Fitting a minibinder to a nucleotidyl transferase surface

The site on this target, a polymerase nucleotidyl transferase domain-containing protein, posed a problem of mixed chemistry. Aromatic rings lay among carboxylates, lysines and small hydroxyl groups, so a partner had to cover nonpolar surface without stranding polar groups away from water. Here the partner was a largely helical minibinder of 79 residues.

Target sequence: MDKKAVEIAKDFMGRVGKDFRISRGILFGSRARDDYLLDSDIDLLIVSEDFKGIFFTERMSRMYDFWDYGIPLETLCYTPEEFEKKRMQIGTVREAVKEGIEII

Starting binder sequence: QISKKDKKNSAKISEAFILRMLRRNLREAKIFKDDDGDDDDEEFFSKDQIEELKEKASKAKNAKEAMDIFTEFFQKYLQ

The predicted pose of the binder on its target:
């Protein structure tokens, strides 16, 4: 795993947590595994009940208000209800739960 | 509060990054193909619309601006 990515993710989640009640924060993708490339993004899955009523792309947009690190960020932002539904489907959320690093 | 930190630490958007964001957002927005397996036009958006979206997003100054472009695009076609 990429220790710098974990450190950045923890700091970022602390900033986000002042505005959003975060129930899950999961670092996933290549930086959570041993196979990341030189220009790999930081991939974060964020769960918050405060995303309810916010269009899903706008949630991701608002995360960038807290991101001023020098690495590209990619987020998936779900309410707890959406997260529980998507983790039962084949896809990115299920993989993140299985192989990701819990930041929170 | 007063001294602005170095902005060069902001995440830059590459076209590849925008493509990954777009694919992920389309998948999460319940976009699915026709059961007939036609590869040309089964996306929720046409290839021309997606190409237009990619071009607009590639001009964004930052990832937030790109995501705002996606939001406007989705809302335009979802109504």
């Amino acid at each position: 795993m990429d220790k710098k990515a974990v450190e950045i993710a923890k700091d970022f989640m602390g900033r986000v947590g002042k505005d959003f009640r975060i129930s899950r924060g999961i670092l996933f993708g290549s930086r959570a595994r041993d196979d990341y490339l030189l220009d790999s993004d930081i991939d974060l899955l964020i769960v918050s009940e405060d995303f309810k009523g916010i269009f899903f792309t706008e949630r991701m947009s608002r995360m960038y208000d807290f991101w001023d690190y020098g690495i590209p960020l990619e987020t998936l932002c779900y309410t707890p209800e959406e997260f529980e539904k998507k983790r039962m489907q084949i896809g990115t959320v299920r993989e993140a739960v299985k192989e990701g690093i819990e930041i929170i | 509060q007063i001294s602005k930190k170095d902005k060069k630490n902001s995440a830059k958007i590459s076209e590849a990054f925008i493509l990954r964001m777009l694919r992920r957002n389309l998948r999460e927005a319940k976009i699915f193909k026709d059961d007939d397996g036609d590869d040309d036009d089964e996306e929720f958006f046409s290839k021309d619309q997606i190409e237009e979206l990619k071009e607009k997003a590639s001009k964004a100054k930052n990832a937030k601006e790109a995501m705002d472009i996606f939001t406007e695009f989705f809302q335009k076609y979802l109504q």

All structures and effects on binding were computed, not measured, and reflect a structure prediction model's assessment of the interface.

In the starting complex, binder helix 2 ran from the target's acidic Asp41, Asp43 and Glu74 to its Phe56 and Tyr78, while helix 4 followed the target from Phe55 to Asp65. Each mutant carried substitutions in the binder and was made from, and compared with, the best design so far, called the reference.

In I2Y+F17M+I31F+A63Q, neither isoleucine had made steady target contact, whereas Phe17 had rested on the target's Asp41, Leu73 and Glu74, and Ala63 on its Tyr64. The mutant far outperformed the start in silico and became the reference. Phe31 reached the target's Glu82 and Lys86, and the neighbouring Phe32 gained its Tyr78 and Glu82. Met17 and Gln63 both met target Pro72, and Gln63 hydrogen-bonded to the backbone of target Leu73. Broader coverage probably helped, although no single substitution could be credited.

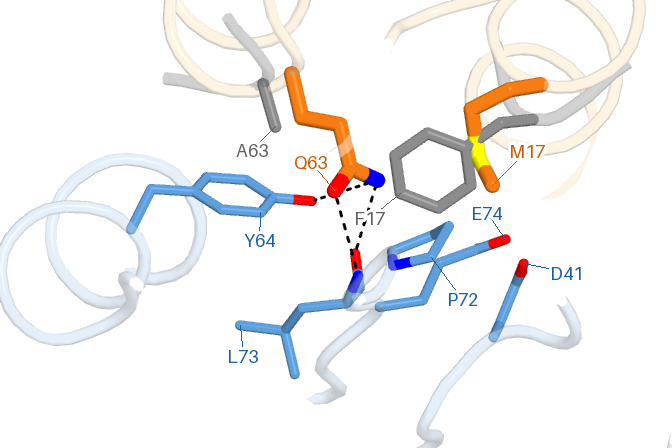
F17M and A63Q, with old side chains gray, new ones orange, and target Asp41, Tyr64, Pro72, Leu73 and Glu74 blue. These views use one predicted model apiece and draw its polar contacts as dashes; some don't hold up in repeat predictions, and the text doesn't count them.

M17R+E28R+F70N+F74Y altered Met17, near target Pro72, and Glu28, which had hydrogen-bonded to target Tyr78 and paired with Lys86. Phe70 had grazed target Thr57, and Phe74 had covered Phe55 through Thr57. The mutant scored far below the reference and could not be placed reliably. An arginine facing target Lys86 was one plausible cause.

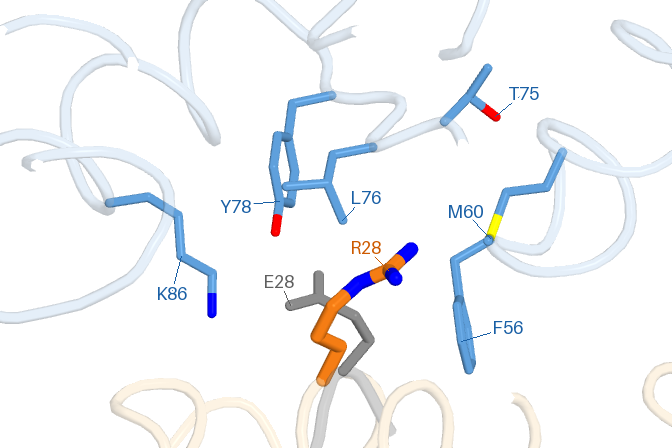
E28R among target residues including Phe56, Tyr78 and Lys86.

M67F+F74S+Q75R+L78Y lay wholly in helix 4. Met67 had nestled among the target's Thr57, Met60, Ser61 and Tyr64, with the other three residues around its Phe55. The combination was predicted to be severely damaging, and no dependable binding mode emerged. A rigid ring may have fitted poorly where methionine could bend, while serine offered little nonpolar surface.

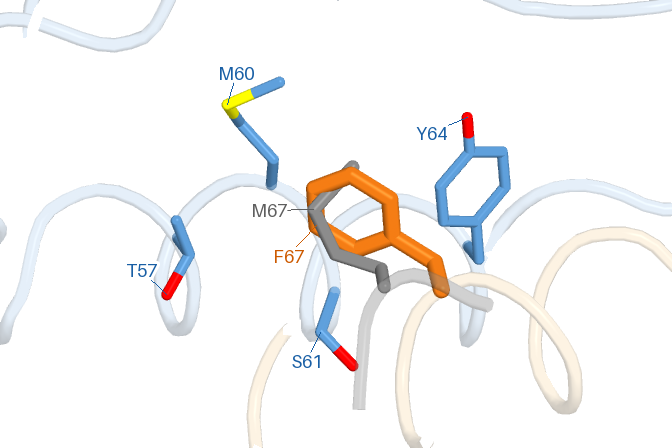
M67F beside target Thr57, Met60, Ser61 and Tyr64.

K7R+N9H+T71L+F74D changed two marginal residues of helix 1, along with Thr71, which had hydrogen-bonded to target Thr57, and Phe74, which had met its Phe55 and Phe56. This mutant underperformed badly in silico. Its position on the target was uncertain, but losing a hydroxyl and bringing a carboxylate toward aromatic rings could both have been costly.

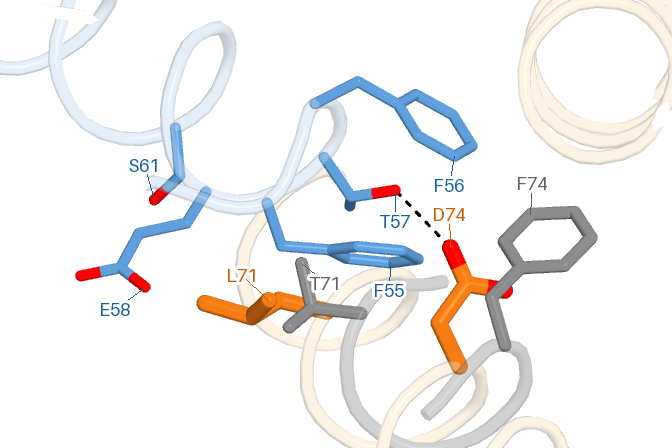
F74D and T71L with target Phe55, Phe56, Thr57, Glu58 and Ser61.

In A11Q+N25E+A29L+K64E, Ala11 and Asn25 had only brushed the target, Ala29 had sat against its Phe56, and Lys64 had formed a salt bridge with its Asp65. The changes were expected to reduce affinity sharply, and they yielded no trustworthy complex. Repulsion from Asp65 and crowding at Phe56 were both possible explanations.

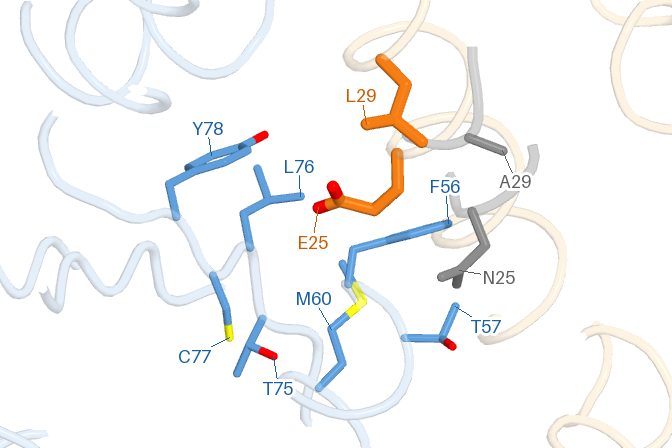
N25E and A29L, laid onto the reference pose, near target Phe56, Thr57, Met60 and Tyr78.

D6K+R20Y+R24Q+F32V replaced the peripheral Asp6, the two arginines that had paired with the target's Asp41, Asp43 and Glu74, and Phe32, which had lain on its Phe56, Tyr78 and Glu82. The modelled interaction became much weaker. The binder shifted, and none of the new residues held a steady contact, suggesting that too much charge pairing and aromatic packing had gone at once.

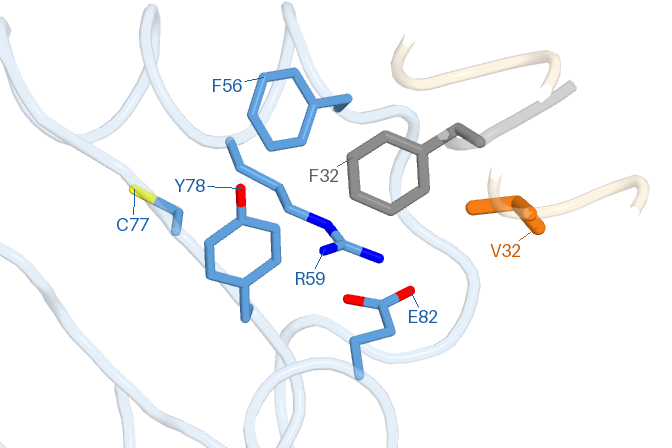
F32V with target residues including Phe56, Tyr78 and Glu82.

In L19R+N25V+D35L+Q75K, Leu19 and Asp35 had lacked steady partners, Asn25 had skimmed the target's Phe56, Thr57 and Met60, and Gln75 had touched its Phe55. The mutant scored above the reference, and all four substitutions were carried forward. Val25 settled against Phe56 and Thr57, while Lys75 kept Phe55 and added a salt bridge to target Glu58. Either the closer nonpolar fit or the charge pair could have contributed.

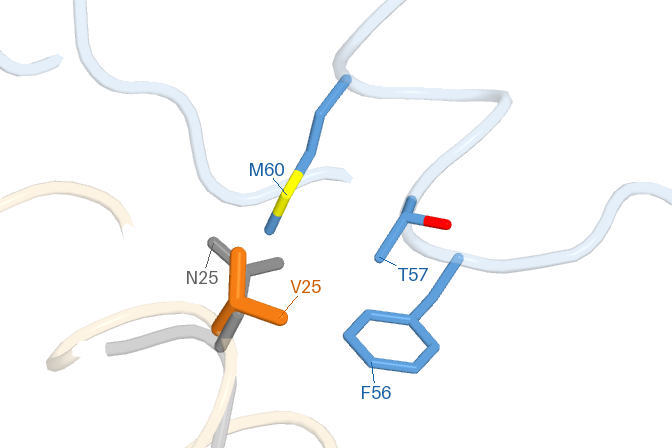
N25V next to target Phe56, Thr57 and Met60.

Of the residues replaced in M17Q+D38E+K54Y+Y77N, only Met17 had steadily touched the target, at Pro72. The set was predicted to be tolerated, without benefit, and the reference stood. Gln17 kept the proline contact, which apparently did not require a thioether.

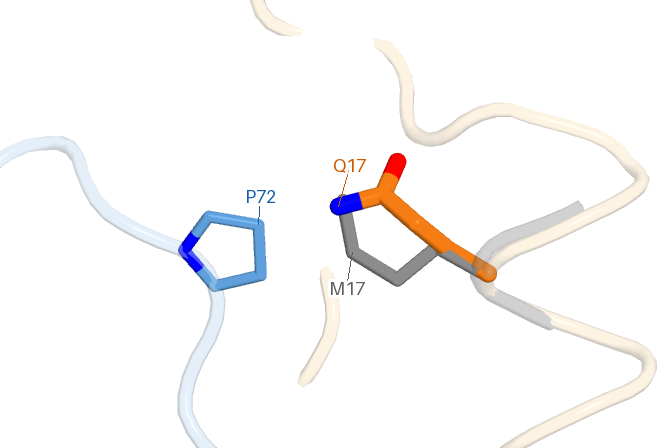
M17Q beside target Pro72.

R24K+F31L+F32L+F74G involved Arg24, which had bridged the target's Asp43 and Glu74, the phenylalanine pair on its Tyr78 and Glu82, and Phe74 on its Phe55. In silico, the mutant underperformed by a wide margin. Lys24 retained only Glu74, neither leucine reached Tyr78, and Gly74 scarcely met Phe55. The smaller side chains probably left too much aromatic surface uncovered.

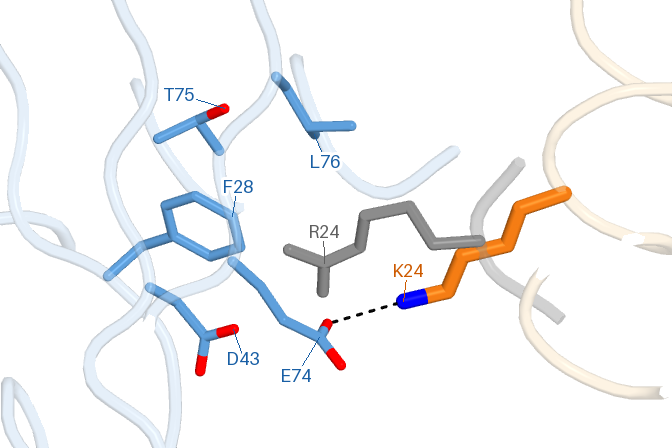
R24K with target Phe28, Asp43, Glu74, Thr75 and Leu76.

In M17F+V25S+M67A+D68M, Met17 had touched target Pro72, Val25 and Met67 had shared target Thr57, and Asp68 had hydrogen-bonded to target Ser61. A large loss of affinity was predicted. Ala67 kept the target's Ser61 and Tyr64 but lost Thr57 and Met60, and the other new residues made only glancing contact. The binder's phenylalanine pair also left Tyr78, so poorer central packing may have loosened the edge.

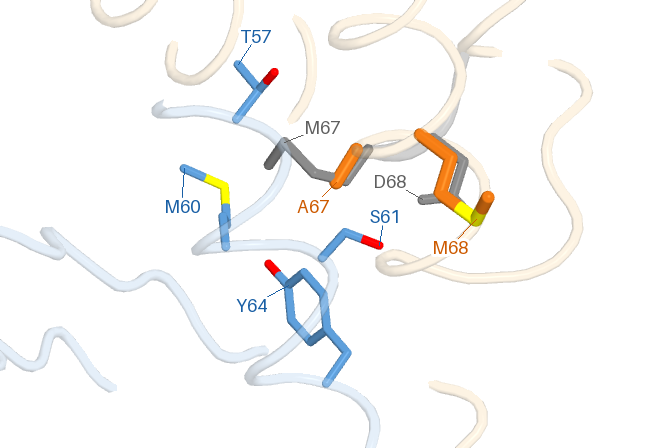
M67A and D68M opposite target Thr57, Met60, Ser61 and Tyr64.

R24Q+V25T+F74Y+K75Q exchanged the salt-bridging Arg24 and Lys75, Val25 on the target's Phe56 and Thr57, and Phe74 on its Phe55. It scored about level with the reference, which was retained. Gln24 hydrogen-bonded to the backbone of target Thr75, Thr25 kept Thr57, Gln75 kept Phe55, and Tyr74 spanned Phe55 through Thr57. The lost salt bridges thus seemed dispensable here, perhaps because new contacts compensated.

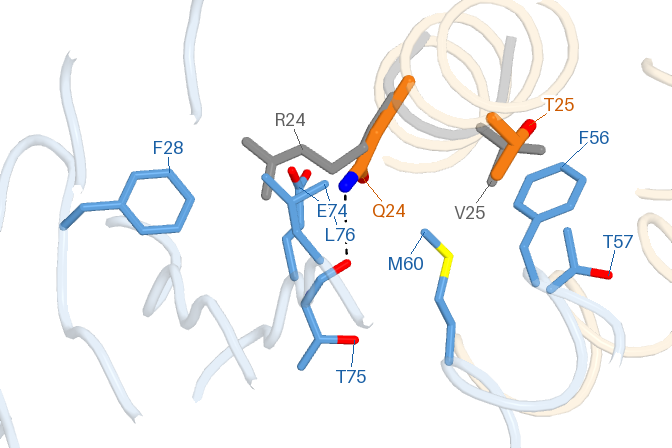
R24Q and V25T near target Phe56, Thr57, Glu74, Thr75 and Leu76.

In R27Y+F32V+K64R+L78F, Arg27 had grazed target Thr92, while Phe32, Lys64 and Leu78 had engaged the target around Tyr78, Asp65 and Phe55, respectively. The modelled interaction got weaker. Arg64 preserved the salt bridge but not the hydrogen bonds to target Ser61, and Phe78 stayed on Phe55. Val32 touched only target Phe56, and Phe31 lost Tyr78, pointing to thinner aromatic packing as a likely contributor.

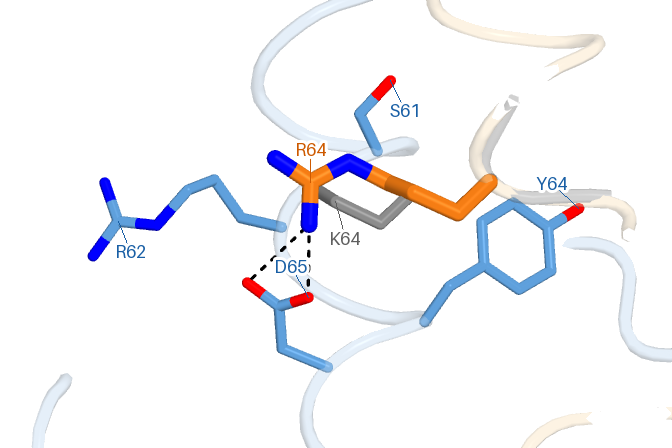
K64R with target Ser61, Arg62, Tyr64 and Asp65.

R27F+E28K+F31L+K64E changed the marginal Arg27, both Glu28 and Phe31 on the target's Tyr78 and Lys86, and Lys64 at its Asp65. These substitutions were predicted to be highly damaging, and the binder's placement became unreliable. Each charge reversal would have set like charges together in the reference geometry, a probable source of the loss.

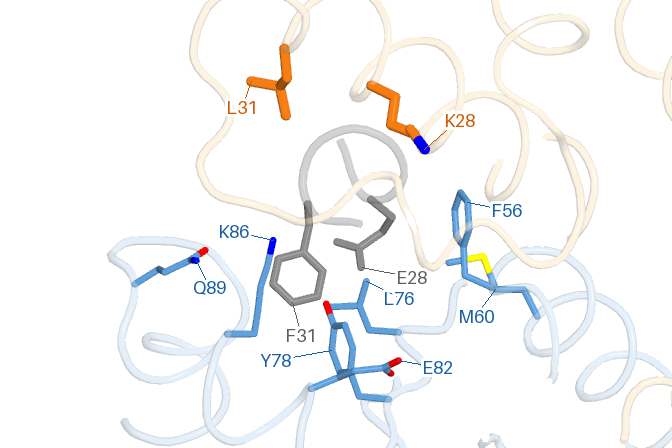
E28K and F31L, superimposed on the reference pose, near target Tyr78, Glu82 and Lys86.

A11I+F32Y+F45L+K56L replaced three residues without steady contacts, together with Phe32 on the target's Phe56, Tyr78 and Glu82. Predicted affinity was essentially unchanged, and the mutant was not adopted. Ile11 met the target loop from Gly70 to Pro72. Tyr32 stayed on Phe56 and hydrogen-bonded to target Arg59 and Glu82, gains possibly offset by both binder rings leaving Tyr78.

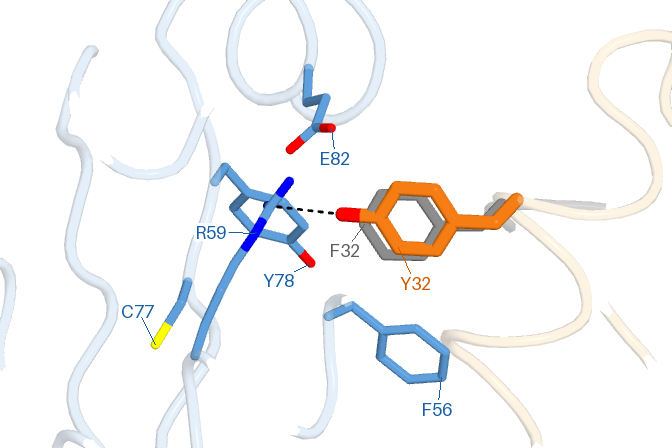
F32Y among target Phe56, Arg59, Cys77, Tyr78 and Glu82.

In S10L+F32N+K75I+Q79M, Ser10 and Gln79 had been unengaged, Phe32 had covered the target's Phe56 and Tyr78, and Lys75 had met its Phe55 and Glu58. The result scored far below the reference. Asn32 merely brushed Phe56, and Ile75 had no steady partner. New contacts, from Met79 to Phe55 and from binder Asn9 to target Gly70, apparently could not make up for these losses.

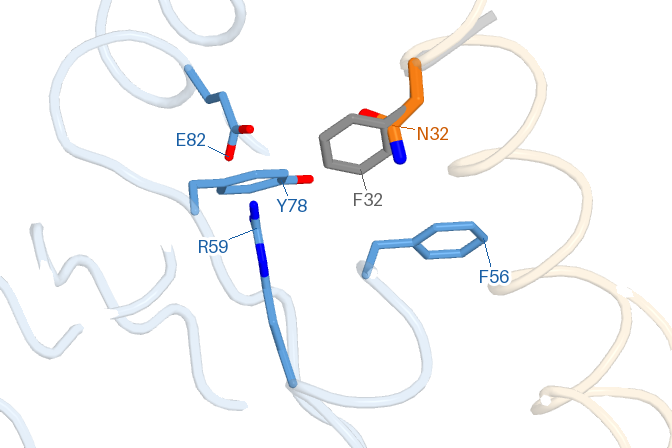
F32N beside target Phe56, Arg59, Tyr78 and Glu82.

S3D+M17L+I18L+E43P involved the interface only through Met17, on target Pro72. The modelled interaction held about steady, leaving the reference in place. Leu17 rested on the same proline, consistent with an undemanding contact.

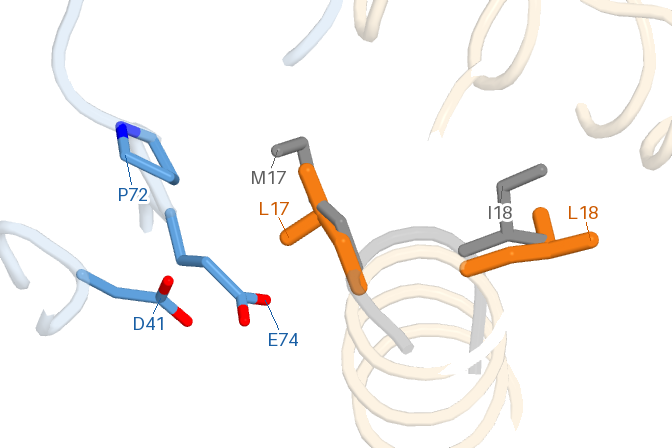
M17L and I18L with target Asp41, Pro72 and Glu74.

M17E+E43P+F44P+N62R changed the same Pro72 partner and three loop residues without steady target contact. It was predicted to be neutral and was not carried forward. Glu17 maintained the proline contact despite lying near the like-charged target Asp41, perhaps because water screened the repulsion.

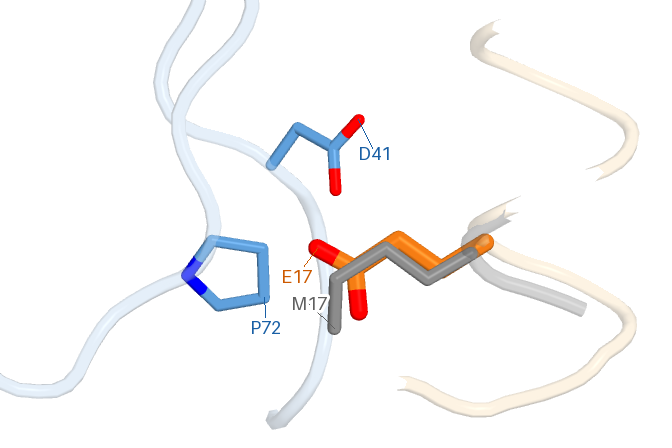
M17E near target Asp41 and Pro72.

In F31L+M67Q+D68E+K75V, Phe31 had covered the target's Tyr78, Glu82 and Lys86, Met67 and Asp68 had met its helix around Ser61, and Lys75 had paired with its Glu58. The set was expected to reduce affinity greatly. Leu31 and Glu68 hardly reached the target, Gln67 lost target Thr57, and Val75 disengaged. The salt bridge from binder Glu28 to Lys86 also disappeared, so the penalty probably reflected accumulated losses.

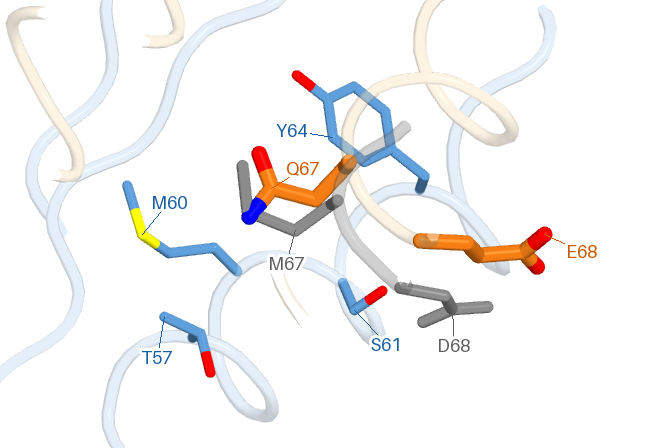
M67Q and D68E with target Thr57, Met60, Ser61 and Tyr64.

The best design overall combined I2Y+F17M+I31F+A63Q with L19R+N25V+D35L+Q75K. It scored far above the start, and its interface was predicted with confidence.

Final binder sequence: QYSKKDKKNSAKISEAMIRRMLRRVLREAKFFKDLDGDDDDEEFFSKDQIEELKEKASKAKNQKEAMDIFTEFFKKYLQ

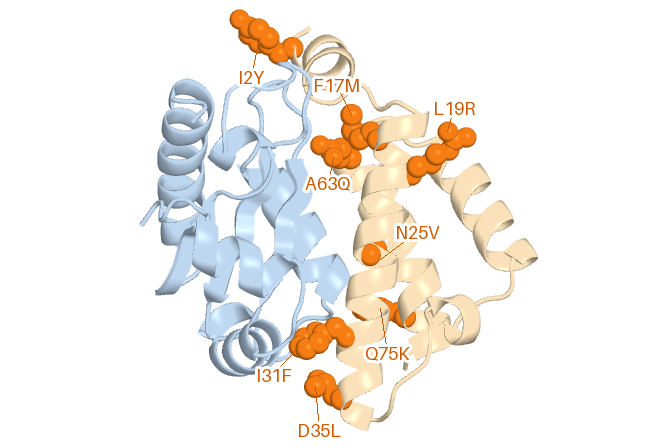
The whole final complex, with the target pale blue, the binder pale orange and side chains differing from the start as orange spheres.

Because substitutions always came in groups, the preferences of individual positions remained inferences. On binder helix 2, the predictions favored aromatic rings at positions 31 and 32, over the target's Phe56, Tyr78, Glu82 and Lys86, with tyrosine tolerated at 32. They also favored Glu28 opposite Lys86 and compact residues nearby: valine or threonine at 25 and alanine at 29. Arg20 and Arg24 complemented the target's acidic patch, although glutamine could serve at 24 in one setting.

On helix 4, the favored arrangement placed Gln63 at the backbone of target Leu73, Lys64 at target Asp65, and a flexible, nonpolar Met67 against the target helix. Asp68 and Thr71 supplied hydrogen bonds, while an aromatic residue at 74 and lysine or glutamine at 75 covered target Phe55. Position 17 was permissive, accepting methionine, glutamine, leucine or glutamate. The predictions argued against reversing the charge at 28 or 64, replacing Met67 with a ring, a short side chain or an amide, and giving up the aromatic rings at 31, 32 or 74.